# Fitting an antibody to a helical face of a monooxygenase

An arginine stood on a helix of the target, a positive charge with a negatively charged aspartate on the adjoining loop. The target was an antibiotic biosynthesis monooxygenase from Chloroflexota, and the binder was an antibody Fv. Nothing was measured at the bench: all structures and outcomes here were computed.

Target sequence: MEVPIVITEVAIFTALPGKDDQLGHAILQGLDIVRQHSECITAHATRCIEQPGRYMVNIVWTSLEAHTVDFRGGPLFPQWRGYIDGLIEGSAEIFHYQPF

Starting binder: VH: DVQLQESGPSLVKPSQTLSLTCSVTGDSIEDDHYSWIRKFPGNRLEYMGYVAAFGRTDYNPSLKSRISITRDTSKNQYYLDLNSVTTEDTATYYCANVWRGYWGQGTLVTVSA VL: DIVLTQSPATLSVTPGNSVSLSCRASQSVGKNLHWYQQKSHESPRLLIKFADILESGIPSRFSGSGSGTDFTLSINSVETEDFGMYFCQQGKSYPYTFGGGTKLEIK

The two are predicted to dock like this:
């Protein structure tokens, strides 16, 4: 029996000045939107100890395409952005990781 | 700052196709959802549909086969085509990114013989 | 389609008083309920997103509350620039829908 290969998205967000706590709350609320996606297995966020306004989001997807195509082109993506819009500096740094 | 601007005819004859353009500045439309919404006389708003990443679309079932929303990412524009219009399609048409709160100024389109 | 019923249809208020506008959904939308203001000859302006999150640049006299099917937009100490139409919009179930609006006018 073949076990599905899962993909981990790691996204780093940096809050705009004065938005540290607001961004953290927005990320947690926004992850409830992300978790509605049928291909999202888990999602969570942690705060950088050295830089309190820096957050790491980890989302496990059933495939790379589940994130980069289905989520990005689906109805949940704009709602996720609606939570964090106006709170982050620049854009998120996003990479995808596979088992090895 | 993100700005959206509708353009197109203000008068369309029944049975023709209503075609509108939304020009977006200050943000790329490539990876986001952009919508058409219309406001009828009497202040009723209708979400018509959207176009998103990879050109994916979804349309209000009430408009079924009459509507087409397309885009040209090289021009940072997206488009509405509404076929076989009737006087009941008279409305102010908005382009929008509703989730980020960006709306165009709206354009009144009158369908009249 | 999820029907959003706004009440009252018209609300007359003296500037300085507080008001509450109601939006009721025909089925649960969770917190996926948003409030817009539209003044004469202007585009809709997003005020509140996800039931209770104040949009950037919106005065703090605006607030939202509710979850599920019953939602309220509150305006504390109405100002003359607040008169106009108010719409709720749900984003839970496609097609997204708007309420019929509440007209806020001077008493």
């Amino acid at each position: 029996m073949e076990v599905p290969i899962v993909i981990t998205e790691v996204a780093i967000f940096t809050a705009l000045p004065g938005k540290d706590d607001q961004l953290g709350h927005a990320i947690l609320q926004g992850l409830d939107i992300v978790r509605q996606h049928s291909e999202c297995i888990t999602a969570h966020a942690t705060r950088c100890i050295e830089q309190p306004g820096r957050y790491m989001v980890n989302i496990v997807w059933t495939s790379l395409e589940a994130h980069t195509v289905d989520f990005r082109g689906g109805p949940l993506f704009p709602q996720w952005r609606g939570y964090i819009d106006g709170l982050i500096e620049g854009s998120a740094e996003i990479f995808h990781y596979q088992p090895f | 700052d993100v700005q959206l601007q509708e353009s197109g005819p203000s008068l369309v004859k029944p049975s023709q196709t209503l075609s509108l353009t939304c020009s977006v500045t200050g943000d790329s439309i490539e990876d986001d959802h952009y919508s058409w919404i219309r406001k009828f006389p009497g202040n009723r708003l209708e979400y018509m549909g959207y176009v998103a990443a990879f050109g994916r679309t979804d349309y209000n079932p009430s408009l079924k086969s009459r509507i087409s929303i397309t885009r040209d990412t090289s021009k940072n524009q997206y488009y509405l085509d509404l076929n076989s219009v009737t006087t009941e399609d008279t409305a102010t048409y908005y382009c929008a990114n509703v989730w980020r709160g960006y709306w165009g100024q709206g354009t009144l389109v009158t369908v009249s013989a | 389609d999820i029907v959003l019923t706004q009440s009252p249809a018209t609300l007359s208020v003296t500037p300085g008083n507080s008001v509450s506008l109601s939006c009721r959904a025909s089925q649960s939308v969770g917190k996926n309920l948003h409030w817009y203001q539209q003044k004469s000859h202007e585009s809709p302006r997003l005020l509140i997103k996800f039931a209770d999150i104040l949009e950037s640049g919106i005065p703090s006299r605006f607030s939202g509350s509710g979850s599920g099917t019953d939602f309220t937009l509150s305006i504390n100490s109405v100002e003359t620039e607040d008169f106009g139409m108010y719409f709720c919009q749900q984003g839970k179930s496609y097609p997204y829908t708007f309420g019929g609006g509440t007209k806020l006018e001077i008493k």

Residues were numbered sequentially along each chain. Binder residues are marked heavy-chain or light-chain, and all others belong to the target.

At the outset, heavy-chain Asp32 formed a salt bridge with that arginine, Arg81, and heavy-chain Arg100 formed one with Asp85. Heavy-chain CDR-H2 lay against Val69, Asp70 and Gly73, while light-chain residues met Gln79, Gly82 and Tyr83. Each candidate was compared with the parent, the best design up to that point.

## 1. Heavy-chain Y50D

With Y50D, the binder was predicted to bind the target more readily. Heavy-chain Tyr50, in CDR-H2, had only grazed Pro75, and the aspartate made no lasting contact, although heavy-chain Asp32 now packed against Arg81. Removing the ring may have let neighbouring residues settle, an indirect effect at most. This candidate became the parent.

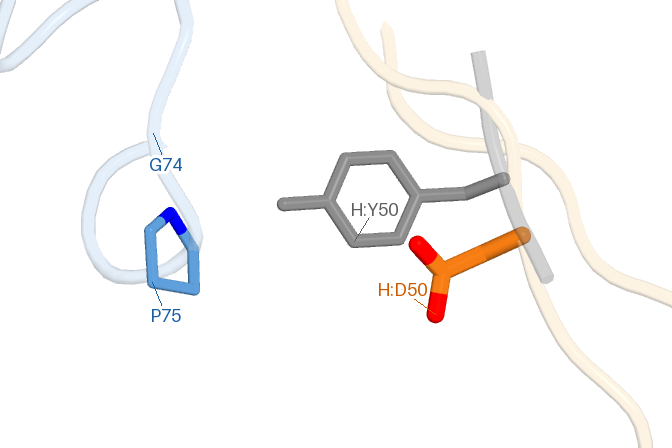
Heavy-chain Y50D near Gly74 and Pro75, with the old side chain gray, the new one orange and target residues blue. Here and below, any dashes link polar atoms that lie close in one sampled model; the discussion ignores those that don't recur across predictions.

## 2. Heavy-chain D58N + W99H and light-chain N32I

Bearing these mutations, the binder was expected to bind more strongly. In CDR-H3, heavy-chain Trp99 had rested on Pro78 and Gln79; histidine kept Pro78, reached Arg81 and hydrogen-bonded to Asp85. A small polar ring plausibly suited this boundary between proline and charged residues.

Heavy-chain Asn58 bonded to the Gly73 backbone, where aspartate had made no steady contact. In CDR-L1, light-chain Ile32 exchanged the asparagine's hydrogen bond to Gln79 for packing on Gln79 and Ile33. The credit could not be divided, and all three mutations were carried forward.

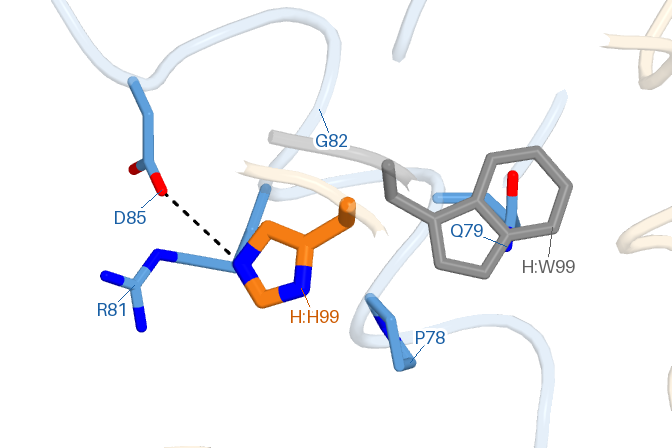
Heavy-chain W99H beside Pro78, Gln79, Arg81 and Asp85.

## 3. Heavy-chain R56S + N58T and light-chain H34F

Under these mutations, the modelled interaction was strongly disfavoured, and no reliable pose emerged. In the parent, heavy-chain Arg56 had paired with Asp70 and bonded to the Val69 backbone, heavy-chain Asn58 had bonded to Gly73, and light-chain His34 to Gln79. Serine lacks arginine's reach and charge, and phenylalanine's ring has no polar atoms, so lost polar contacts were a likely cause. The parent was kept.

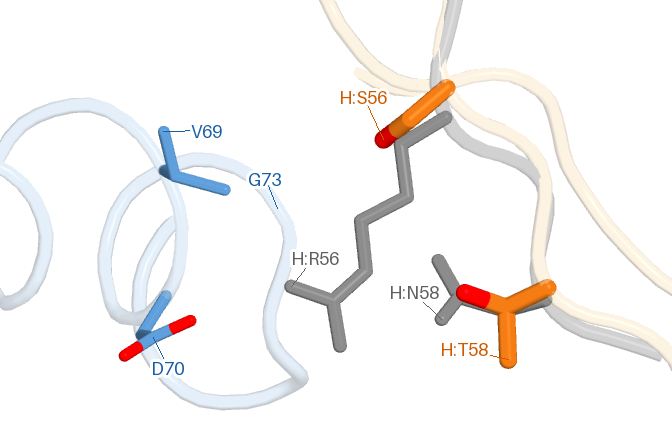
Heavy-chain R56S + N58T near Val69, Asp70 and Gly73.

## 4. Heavy-chain D32V + H33N and light-chain F50N

Once the binder acquired these mutations, the predicted complex was far less stable. In CDR-H1, heavy-chain Val32 could not keep the salt bridge to Arg81. Heavy-chain His33 had bonded to the Arg72 backbone and covered Gly73, Phe77 and Pro78, whereas asparagine packed only on Pro78.

Light-chain Asn50 touched Ile33 and bonded to Tyr83, but gave up the phenylalanine's spread across Gln79, Gly82 and Tyr83. The new contacts apparently did not repay the loss of a charge pair and two rings, and the candidate was dropped.

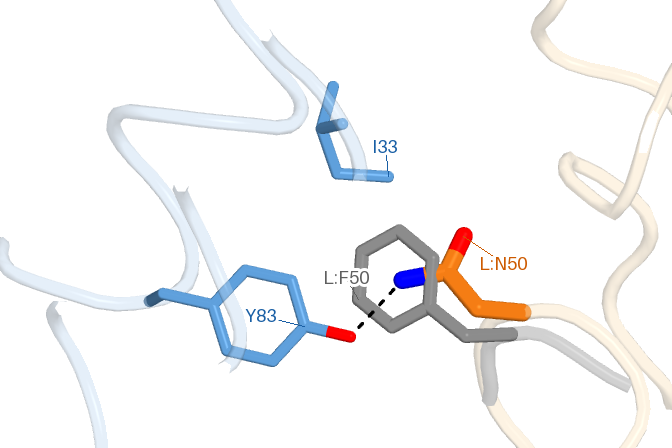
Light-chain F50N with Ile33 and Tyr83, the old binder laid onto the new pose.

## 5. Heavy-chain A52N

Predicted affinity after A52N was reduced. Heavy-chain Ala52 had packed on Gly73, but asparagine merely brushed Arg72 and Gly73. Heavy-chain His33 and Arg56 also lost their packing on Gly73, and the histidine lost its bond to Arg72. Glycine lets a partner approach the backbone closely, and the larger side chain probably held the loops away. Alanine was retained.

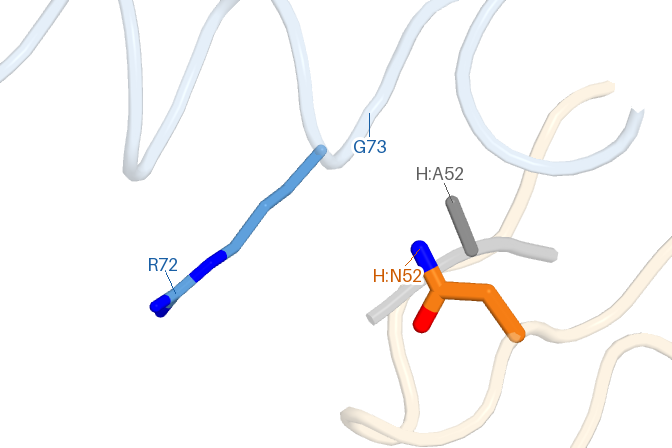
Heavy-chain A52N next to Arg72 and Gly73.

## 6. Heavy-chain D32R and light-chain I32L + Y94F

Carrying this set, the binder was predicted to bind far less readily, with no trustworthy pose. D32R put a positive charge where heavy-chain Asp32 had paired with Arg81, making repulsion the natural suspect. The light-chain mutations, at positions that had packed on Ile33 and Gln79 and on Gly74 and Pro75, were milder but could not be cleared. None was kept.

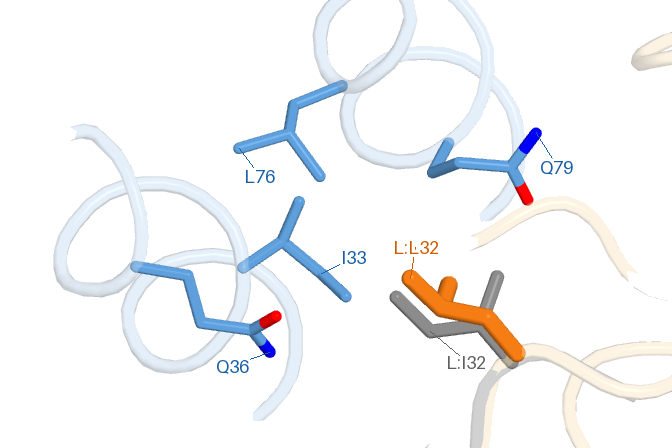
Light-chain I32L near Ile33, Gln36 and Gln79, the candidate laid onto the parent's pose.

## 7. Heavy-chain F54W and light-chain I53V + Y96K

With these substitutions, computed binding was much weaker, and the binder could not be placed with confidence. Heavy-chain Phe54 had packed on Arg72, light-chain Ile53 on Tyr83, and light-chain Tyr96 had bonded to Gln79 and the Pro75 backbone. A bulkier ring, a shorter aliphatic group or a new charge beside proline could each have spoiled the fit. The parent stood.

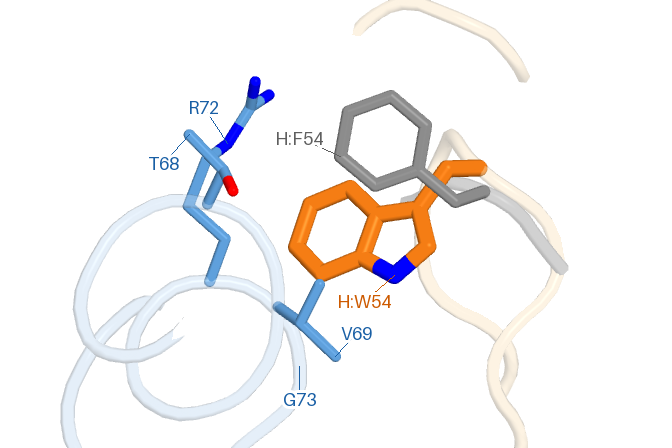
Heavy-chain F54W near Thr68, Val69 and Arg72, the candidate laid onto the parent's pose.

## 8. Heavy-chain F54E and light-chain G91Y + Y94L

Under this combination, the predicted interaction was essentially unaffected. Heavy-chain Glu54 packed on Val69 and Gly73 instead of Arg72. In CDR-L3, light-chain Tyr91 packed on Pro78 and Gln79 and bonded to the latter through its backbone, where glycine had made only glancing contact. Light-chain Leu94 lost the tyrosine's hold on Gly74 and Pro75. Gains and losses may have cancelled, and the parent was retained.

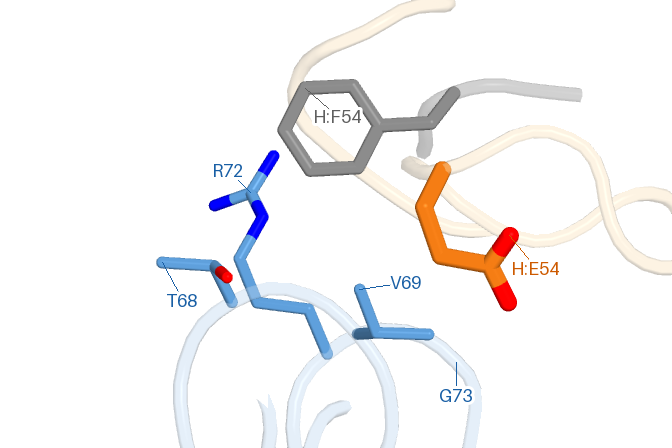
Heavy-chain F54E among Thr68, Val69, Arg72 and Gly73.

## 9. Heavy-chain H99W and light-chain I32N + K92N

With these mutations in place, the complex was expected to be much less stable. Heavy-chain Trp99 returned to Pro78 and Gln79 without the histidine's bond to Asp85, and light-chain Asn32 regained its bond to Gln79 but left Ile33. These reversions supported the value of histidine and isoleucine, although K92N also removed a hydrogen bond to Gln36 and could have contributed. The candidate was set aside.

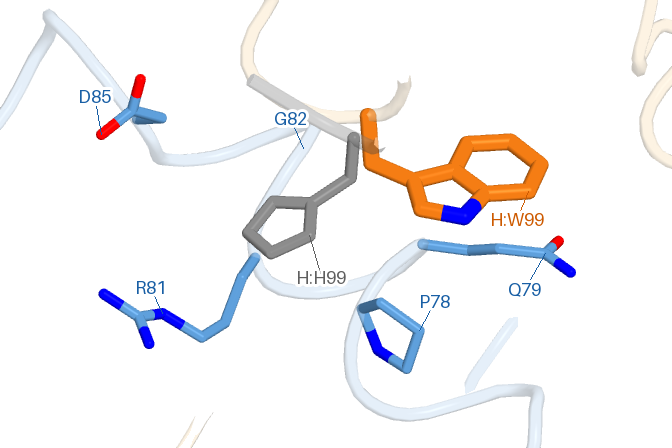
Heavy-chain H99W beside Pro78, Gln79, Arg81 and Asp85.

## 10. Heavy-chain A53P

Computed affinity after A53P was about the same. Proline packed on Arg72, which heavy-chain Ala53 had scarcely reached, but heavy-chain Phe54 lost its own packing there. One contact seemed simply to replace another, and the parent did not change.

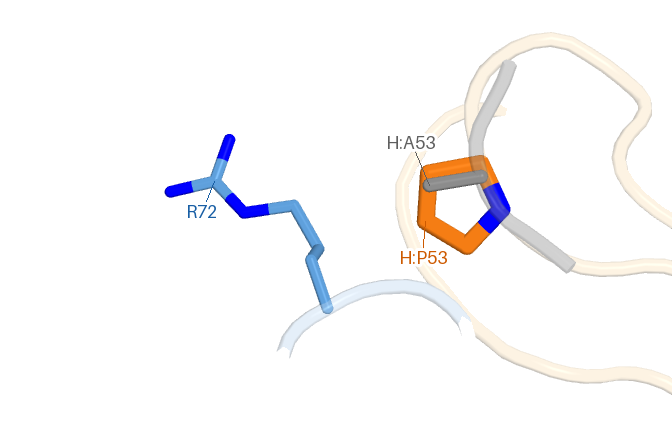
Heavy-chain A53P beside Arg72.

## 11. Heavy-chain N58S and light-chain I32Y + Y94L

So altered, the binder was predicted to bind much less readily, and its pose was unresolved. Serine may have been too short for the bond from heavy-chain Asn58 to Gly73, and light-chain Tyr32 too bulky for the space by Ile33 and Gln79. Y94L had been tolerated in candidate 8, though with different partners. These mutations were discarded.

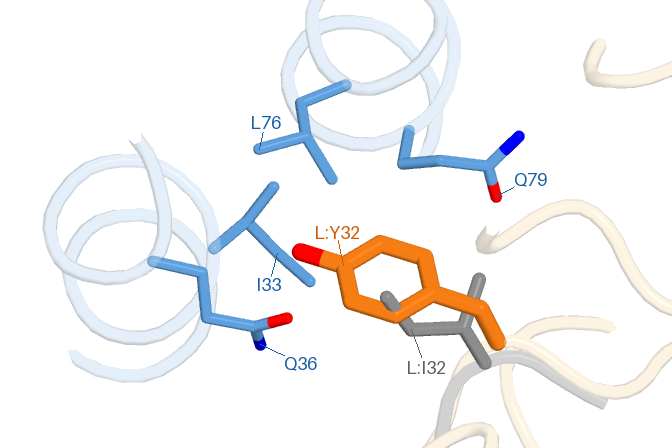
Light-chain I32Y near Ile33, Leu76 and Gln79, the candidate laid onto the parent's pose.

## 12. Heavy-chain G55D + H99D and light-chain I32N

Bearing these changes, the binder was expected to bind far less strongly. Heavy-chain position 55 made no steady contact before or after. Heavy-chain Asp99 kept Pro78 but lost Arg81 and Asp85, perhaps because one carboxylate repelled the other. Light-chain Asn32 again bonded to Gln79 and lacked the packing on Ile33. The parent remained.

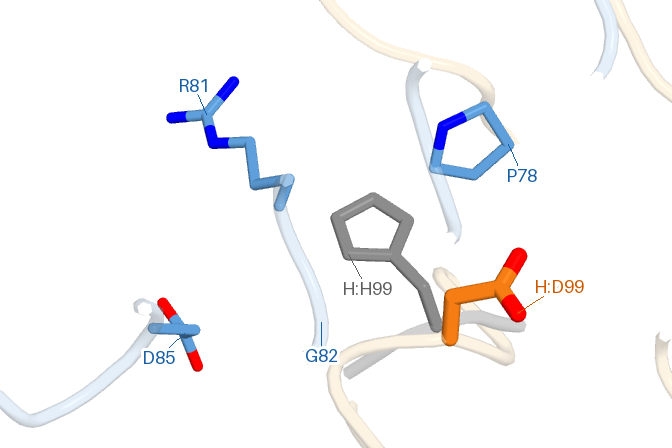
Heavy-chain H99D with Pro78, Arg81 and Asp85.

## 13. Heavy-chain R56K and light-chain G91D + Y94H

In this candidate, the modelled interaction was heavily disfavoured. Heavy-chain Lys56 kept a positive charge, yet only skimmed Gly73 and lost the bonds to Val69 and Asp70. Arginine's flat guanidinium group may therefore have mattered beyond its charge. Light-chain Asp91 gained a backbone bond to Gln79, while light-chain His94 lost Gly74 and Pro75. Nothing was carried forward.

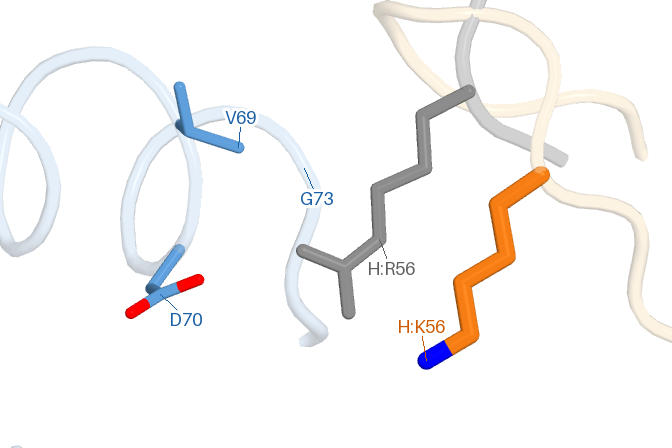
Heavy-chain R56K near Val69, Asp70 and Gly73.

## 14. Heavy-chain R56L and light-chain I53Y + Y94W

Given these mutations, the computed complex was far less stable. Heavy-chain Leu56 packed on Val69 and Gly73 but had no way to make arginine's polar contacts. Light-chain Tyr53 met Gln22 instead of Tyr83, and light-chain Trp94 kept only Pro75. The salt bridge from heavy-chain Asp32 to Arg81 also disappeared, suggesting a disturbance beyond the mutated sites. The candidate was dropped.

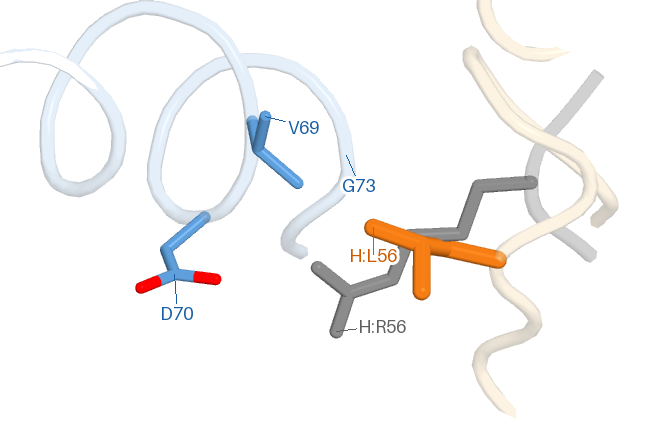
Heavy-chain R56L near Val69, Asp70 and Gly73.

## 15. Heavy-chain A53P + F54H and light-chain G30N

Predicted affinity after these mutations was improved. Heavy-chain Pro53 took over the packing on Arg72, while heavy-chain His54 packed on Val69 and hydrogen-bonded to the Thr68 backbone, a bond unavailable to a phenyl ring. Heavy-chain Arg56 now bonded to the Gly73 backbone, as heavy-chain Asn58 ceased to.

A53P alone had been neutral, and light-chain position 30 made no steady contact either way. The histidine, perhaps helped by proline, was thus the likeliest contributor, though it was never tested alone. This candidate became the parent.

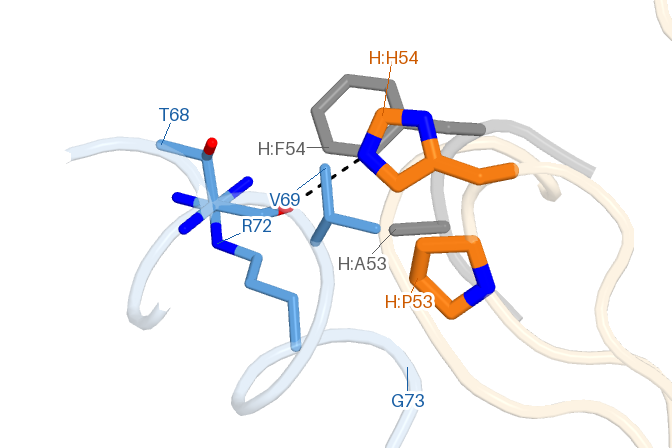
Heavy-chain A53P + F54H with Thr68, Val69, Arg72 and Gly73.

## 16. Heavy-chain D31N + R100K and light-chain Y96H

With this set, the binder was predicted to bind far less readily, and in a different pose. Heavy-chain Arg100 had packed on Arg81 and paired with Asp85; lysine only brushed Gln36. Heavy-chain Asn31 and light-chain His96, at positions previously in slight contact, bonded to Arg35 and Gln29. Loss of the arginine may have released the binder, but the rearrangement obscured individual effects. The parent was kept.

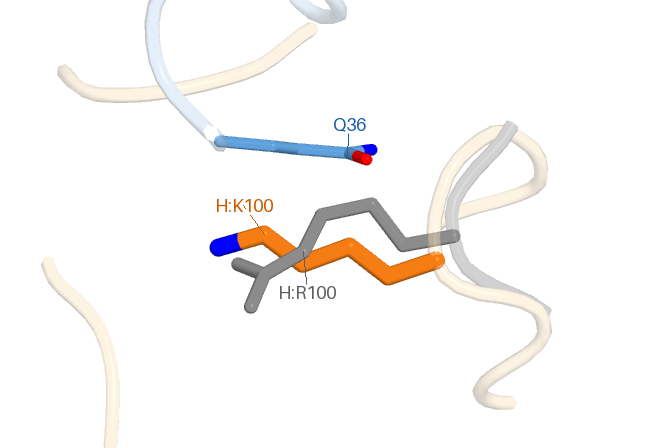
Heavy-chain R100K with Gln36, the old binder laid onto the new pose.

## 17. Heavy-chain R56H and light-chain G91K + Y96R

Bearing these mutations, the binder was expected to bind much less strongly, and no dependable pose was found. Histidine may have fallen short of the Gly73 backbone that heavy-chain Arg56 had reached. The light-chain mutations also placed long, positive side chains near Gln79 and Pro75, with no evident acidic partner. The parent stood.

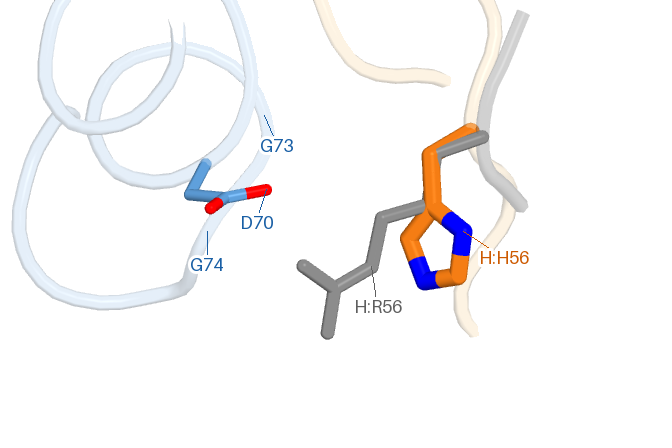
Heavy-chain R56H near Asp70, Gly73 and Gly74, the candidate laid onto the parent's pose.

## What the target favoured

Candidate 15 was the best design overall, with a confidently modelled interface and far better predicted binding than the start. It carried heavy-chain Y50D + A53P + F54H + D58N + W99H and light-chain G30N + N32I.

Final binder: VH: DVQLQESGPSLVKPSQTLSLTCSVTGDSIEDDHYSWIRKFPGNRLEYMGDVAPHGRTNYNPSLKSRISITRDTSKNQYYLDLNSVTTEDTATYYCANVHRGYWGQGTLVTVSA VL: DIVLTQSPATLSVTPGNSVSLSCRASQSVNKILHWYQQKSHESPRLLIKFADILESGIPSRFSGSGSGTDFTLSINSVETEDFGMYFCQQGKSYPYTFGGGTKLEIK

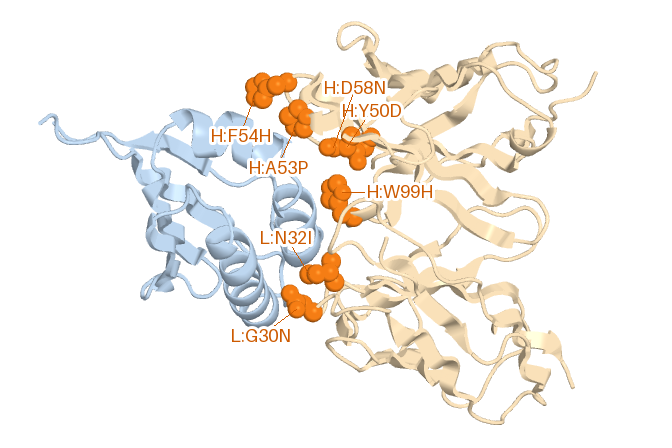
The whole final complex, with the target pale blue, the binder pale orange and side chains that differ from the start as orange spheres.

The predictions favoured complementary charges, with heavy-chain Asp32 facing Arg81 and heavy-chain Arg100 facing Asp85. They favoured histidines at heavy-chain positions 33 and 54, combining packing with bonds to the target backbone, and at heavy-chain position 99 against Pro78 and Arg81. Beside Gly73, they preferred a small residue at heavy-chain position 52 and arginine at 56. Light-chain Ile32, Phe50 and Ile53 supplied nonpolar packing along Gln79, Gly82 and Tyr83, while light-chain Lys49 and Gly91 added hydrogen bonds.

The clearest thing to avoid was a larger, polar side chain at heavy-chain position 52. Replacing heavy-chain Asp32, Arg56, His99 or Arg100, or light-chain Ile32 or Tyr96, always accompanied much weaker predicted binding, but only ever alongside other mutations, so those warnings were less certain.